A phenylalanine in a loop near the end of the target's sequence is the landmark of this binding site. The target is the FAD-binding FR-type domain of cytochrome b5 reductase 4 from Xenopus tropicalis, and its partner is a 77-residue minibinder. All structures and binding changes here are a model's predictions, not observations.

Target: LYYRKCRLASKTDINYNTKLFCVQLPQGCHLQVPVGHHIYLKMNISGVDIVKPYTPVASCLLPDAQYSTFCNKQCLYLMIKIYPNGSITPHLENLTVGDYISISNPQGTFSSF

Starting binder: METTKERLRRVLAMADRHAPKFREHFERMIKRDGLEDGFTSEEFRRYFLEFAEKNELYDDPWYLEHVFLQQIIDYAN

That phenylalanine, target F110, meets binder F39, L69 and I73, while binder helix 1 lies against target I14. Each step mutates the parent, meaning the best design so far.

## Step 1: T4K/H66W

Q: How does T4K/H66W look for binding?

A: Poor; predicted binding deteriorates sharply. In the parent, H66 on helix 3 hydrogen-bonds to the target's T55 backbone and rests against V57 and M79, while binder T4 only grazes the target. The variant has no reliable pose. Tryptophan may be too bulky, though either mutation could be responsible.

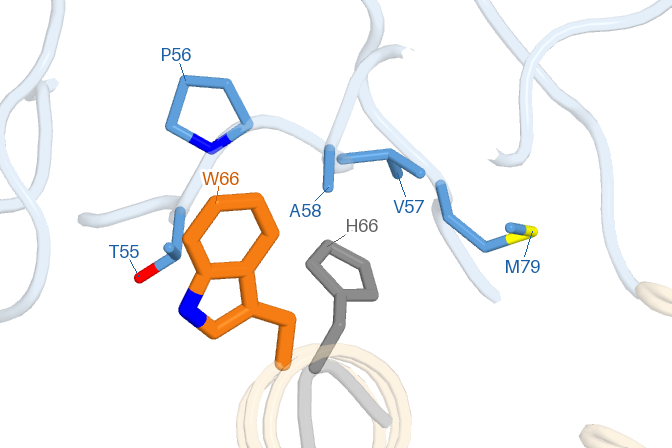
H66W beside target T55, V57 and M79, with the old side chain gray, the new one orange and target residues blue. Each close-up shows one of several predicted models, with close polar atoms joined by dashes; the description keeps to bonds found in a majority of the models.

## Step 2: L12F

Q: Where does L12F land relative to the parent?

A: Far below it in predicted binding. Binder L12 nestles against target I14, T18 and M79. With phenylalanine, no convincing complex emerges, suggesting too little room for a rigid ring.

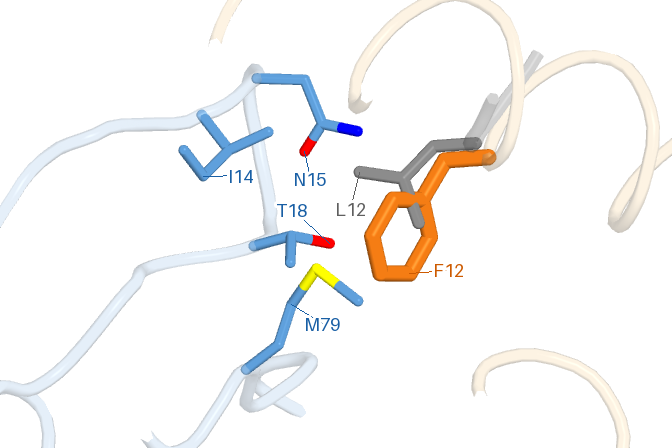
L12F beside target I14, T18 and M79.

## Step 3: K5R/I30E

Q: Does K5R/I30E hold the target more tightly?

A: Seemingly not; its modelled grip loosens greatly. Binder K5 touches target T12 and I14 and hydrogen-bonds to the D13 backbone. Binder I30 has no steady target contact, so glutamate might disturb the binder's own fold, but the uncertain pose leaves the cause open.

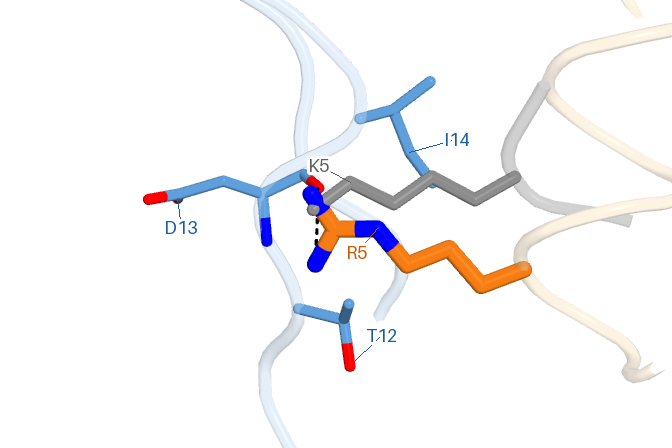
K5R near target T12, D13 and I14.

## Step 4: F39V/L69Y

Q: What does F39V/L69Y do to complex formation?

A: It is predicted to leave it about the same. Valine gives up the binder loop's backbone hydrogen bond and packing with target F110. On helix 3, tyrosine keeps leucine's contacts and adds hydrogen bonds to target H38 and the G36 backbone. Gain and loss may cancel, and the parent stays.

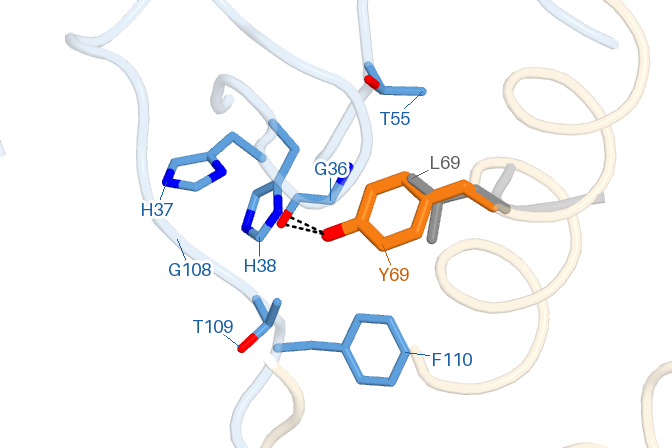
L69Y among target G36, H38, T55 and F110.

## Step 5: T4H/T40I

Q: Can I order T4H/T40I without losing binding?

A: No, binding is expected to drop steeply. Binder T4 only brushes target L62 and D64, as binder T40 does target G108. Such light contacts do not explain why the variant cannot be placed reliably.

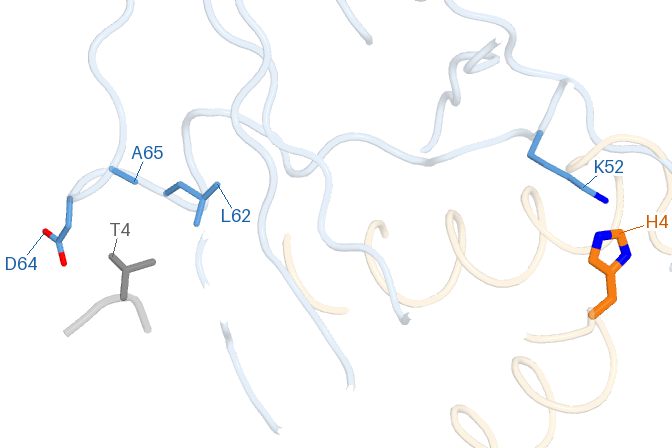
T4H laid onto the parent's pose, near target L62 and D64.

## Step 6: L12P/W62M

Q: Is L12P/W62M a gain-of-affinity change?

A: No, predicted affinity falls heavily. The pair alters binder L12, against target I14, and binder W62, against target L61, and yields no dependable pose. Proline lacks the backbone NH a helix needs, making damage to helix 1 plausible.

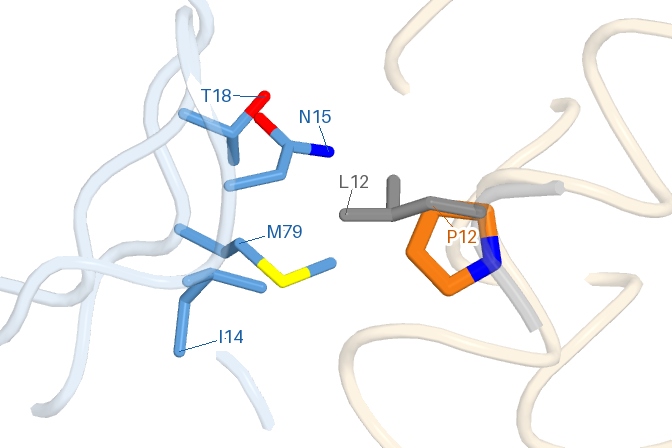
L12P beside target I14, T18 and M79.

## Step 7: V67N/A76F

Q: How does V67N/A76F look for binding?

A: Poor; computed binding is far weaker. On helix 3, binder V67 skims target M79 and binder A76 meets target F113. The variant's placement is unresolved, so the contacts cannot tell us which mutation matters.

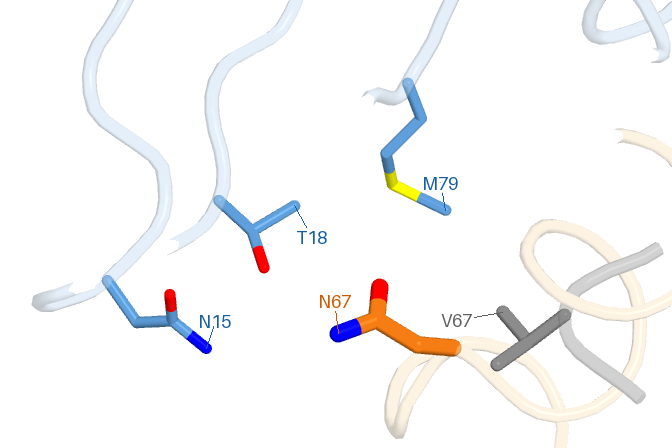
V67N laid onto the parent's pose, near target N15, T18 and M79.

## Step 8: W62P

Q: Where does W62P land relative to the parent?

A: Above it in predicted binding, so it becomes the parent. Proline keeps tryptophan's contact with target L61. Elsewhere, binder T4 gains a backbone hydrogen bond to target D64, while binder S41 loses its bond to target H37. Position 62 lies early in helix 3, where proline may fit without breaking the helix.

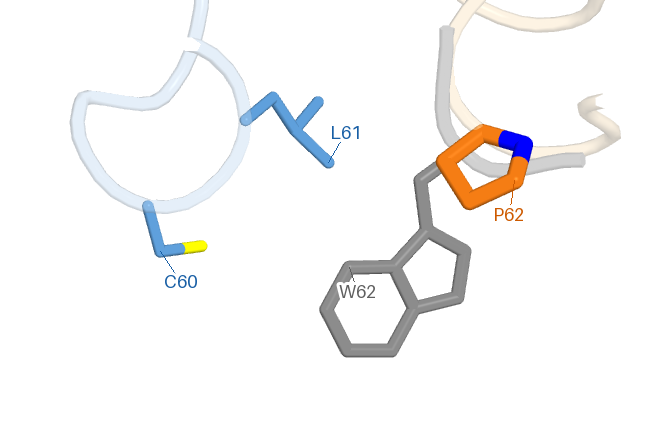
W62P beside target C60 and L61.

## Step 9: F39D/P62I

Q: Does F39D/P62I hold the target more tightly?

A: Seemingly not; its predicted grip is far looser. Binder F39 lies against target F110 and F113, and binder P62 against target L61. The variant finds no clear pose. Charged aspartate probably suits those aromatic rings poorly, although isoleucine could contribute.

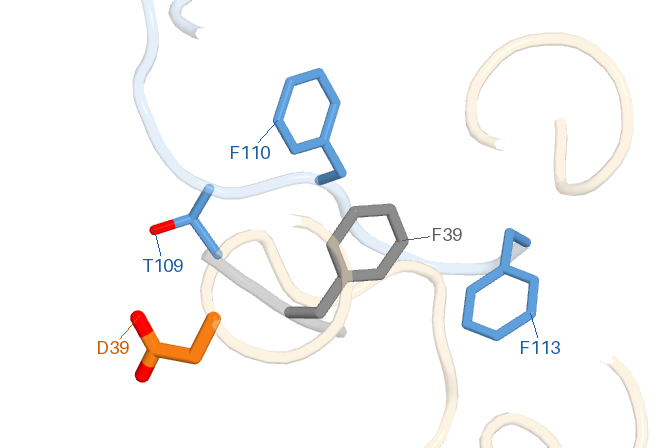
F39D laid onto the parent's pose, near target F110 and F113.

## Step 10: T4S/H66I

Q: What does T4S/H66I do to complex formation?

A: It is predicted to disfavor it strongly. Binder T4 now contacts target L62 and D64, and binder H66 sits on target T55 and V57. Serine removes a methyl group, and isoleucine replaces a flat polar ring with a branched chain. Either might explain the lack of a trustworthy pose.

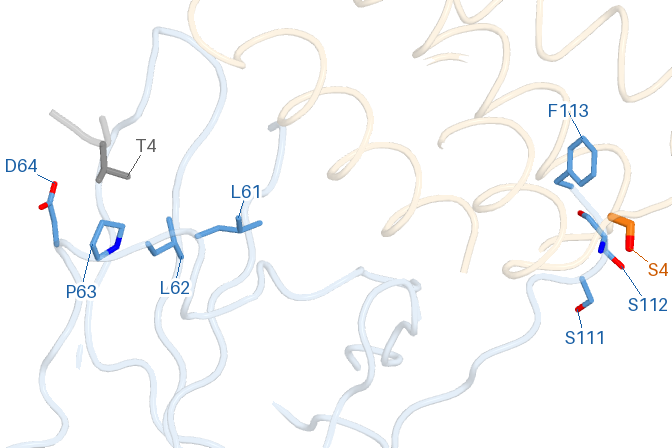
T4S laid onto the parent's pose, with target L62, P63 and D64.

## Step 11: G38F/H66M

Q: Can I order G38F/H66M without losing binding?

A: No, expect a large drop. Binder G38, in a loop, grazes target F110 and S111, and the variant has no settled placement. Every replacement of binder H66 so far accompanies a collapse, but always alongside another mutation. Here the loop may also need glycine's flexibility.

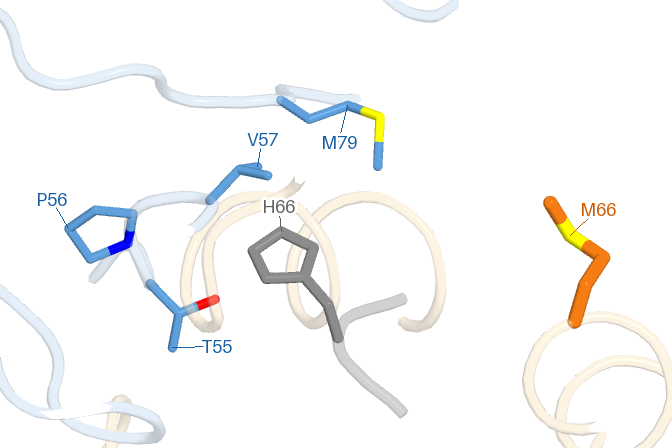
H66M laid onto the parent's pose, near target T55, V57 and M79.

## Step 12: Q70R

Q: Is Q70R a gain-of-affinity mutation?

A: No, it greatly reduces predicted affinity. Binder Q70 hydrogen-bonds to the target backbone at P53 and T55 and leans on Y54. Glutamine's amide both donates and accepts hydrogen bonds. Arginine's longer side chain only donates, which may be why no credible pose appears.

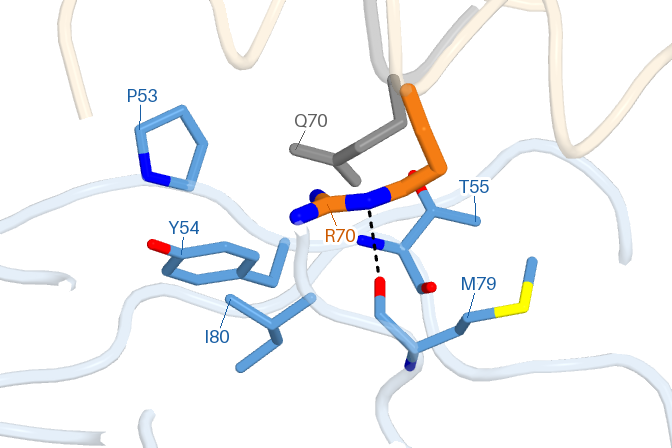
Q70R beside target P53, Y54 and T55.

## Step 13: S41Y/A76Y

Q: How does S41Y/A76Y look for binding?

A: Promising: predicted binding improves greatly, and both mutations carry forward. On helix 2, Y41 covers target V35 as well as serine's partner, G36. On helix 3, Y76 meets target F113, as alanine did. The larger rings probably bury more surface, but neither earns the credit alone.

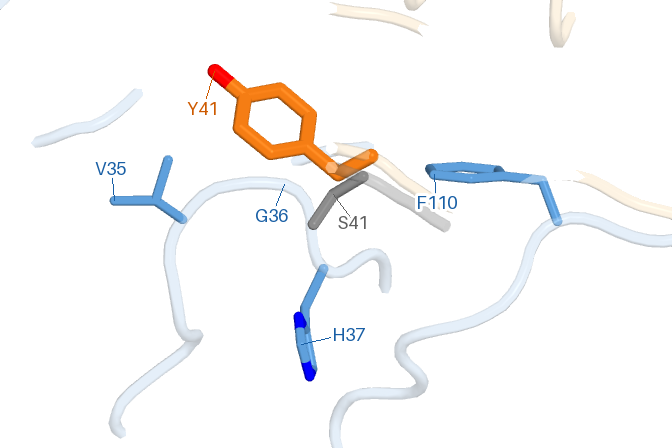
S41Y beside target V35 and G36.

## Step 14: F39I/I72Q

Q: Where does F39I/I72Q land relative to the parent?

A: Below it in predicted binding. Binder I39 keeps the backbone bond to target F110 but no longer packs against it, and binder Q72 puts a polar group where isoleucine met target F113. Binder E36 also loses its backbone bond to that residue. Poorer hydrophobic packing is a likely cause.

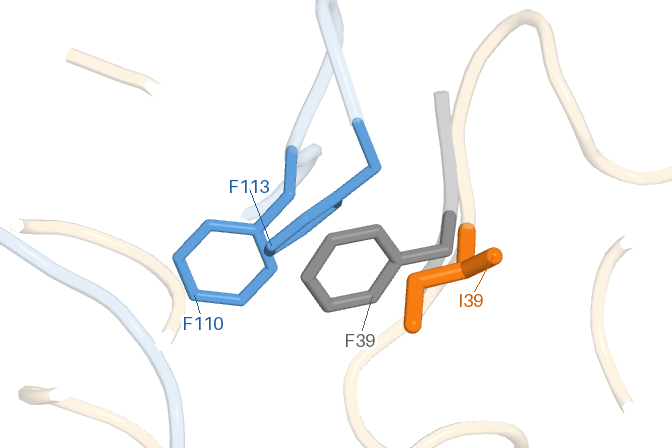
F39I beside target F110 and F113.

## Step 15: Y76P

Q: Does Y76P hold the target more tightly?

A: Seemingly not; its computed grip loosens dramatically. Proline loses tyrosine's contact with target F113. Binder D74's hydrogen bond to target Y83 and binder N77's packing against target P53 also go, suggesting that the end of helix 3 is distorted.

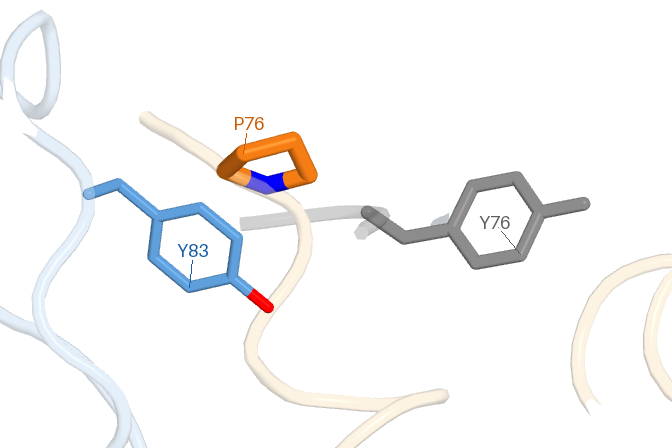
Y76P with target Y83, the parent laid onto the variant's pose.

## Step 16: K5V/Y63M

Q: What does K5V/Y63M do to complex formation?

A: It is predicted to favor it, and this becomes the parent. Binder V5 keeps contact with target I14, while binder M63 reaches target V57 as well as L61. Both give up hydrogen bonds to the target backbone, though binder R7 gains one at target L61. Nonpolar packing may compensate, but the mutations' shares are unknown.

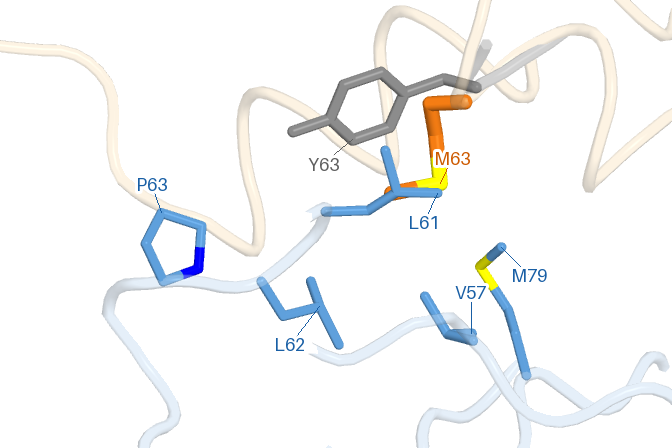
Y63M beside target V57 and L61.

## Step 17: V5Y/Q70I

Q: Can I order V5Y/Q70I without losing binding?

A: No, predicted binding plunges. Binder Y5 spreads from target I14 onto T12 and L20, but isoleucine cannot make binder Q70's hydrogen bonds to the target backbone. Binder D74 also leaves target Y83. Together with Q70R, this suggests that the amide matters.

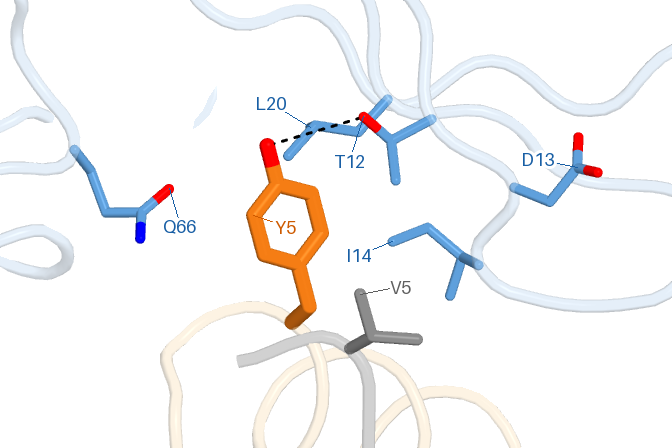
V5Y beside target T12, I14 and L20.

## Step 18: L8Q/L35Y

Q: Is L8Q/L35Y a gain-of-affinity change?

A: No, it reduces predicted affinity. Binder Q8 touches target I14 and M79 as leucine did, but a polar amide probably suits those greasy neighbors less. Binder loop position 35 has no lasting target contact either way, though an indirect effect is possible.

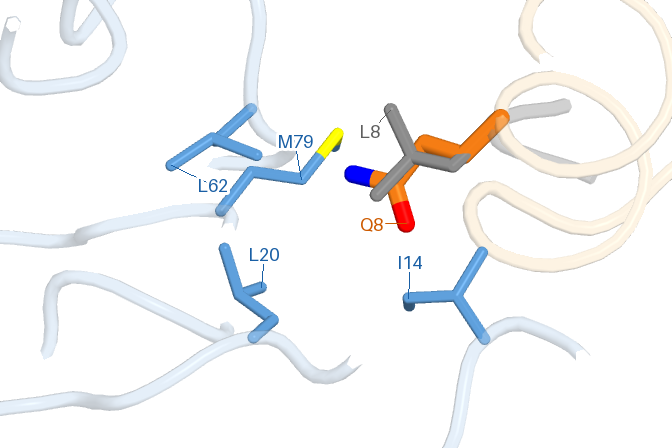
L8Q beside target I14 and M79.

## Step 19: N77Y

Q: How does N77Y look for binding?

A: Unremarkable, with predicted binding about unchanged, so the parent stays. At the binder's tip, tyrosine retains contact with target K52 and P53 and reaches F110, S111 and F113. Meanwhile, binder L69 loses target F110, perhaps offsetting the gain.

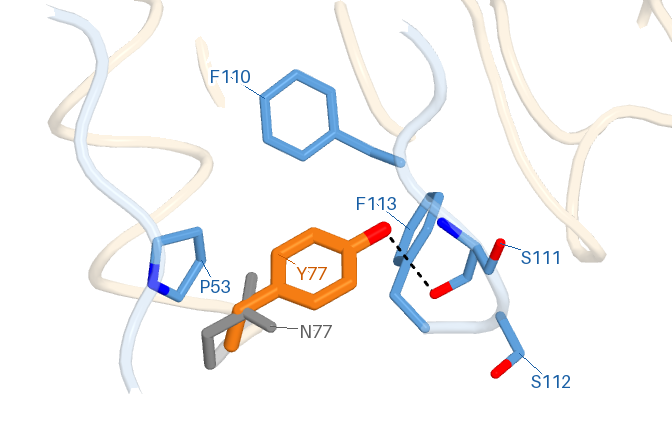
N77Y among target P53, F110, S111 and F113.

## The resulting design

The best design carries K5V/S41Y/W62P/Y63M/A76Y and is predicted to bind far better than the start.

Final binder: METTVERLRRVLAMADRHAPKFREHFERMIKRDGLEDGFTYEEFRRYFLEFAEKNELYDDPPMLEHVFLQQIIDYYN

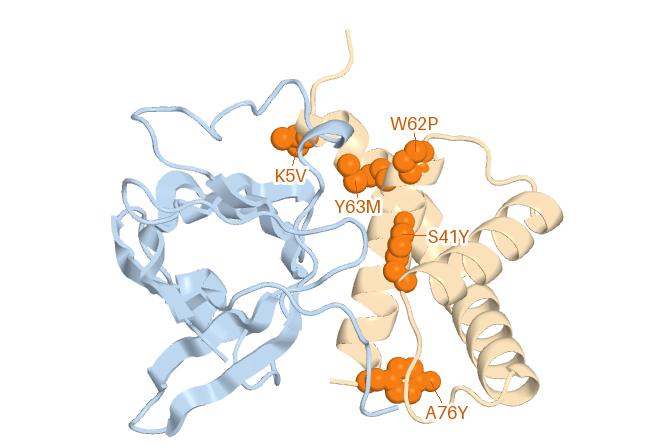
The final complex, with the target pale blue, the binder pale orange and side chains that differ from the start as orange spheres.

## What this target wants

The predictions favor hydrophobic packing around a polar anchor. That anchor is binder Q70, whose amide bonds to the target backbone at P53 and T55. Nearby, binder H66 looks worth keeping, though it is never changed alone. On helix 1, leucines at 8 and 12 suit target I14 and M79.

Target F110 and F113 appear to prefer aromatic or aliphatic partners, supplied by binder F26, F39, L69, I73 and Y76. Tyrosines at binder 41 and 76 are favored as a pair, as are V5 and M63, and proline suits position 62.

The predictions argue against phenylalanine at binder 12, arginine at 70 and proline at 76. Paired mutations also cast doubt on proline at 12 and on polar side chains at 8, 39 and 72. Extra contacts alone are no guarantee of better predicted binding, especially when existing ones are lost in exchange.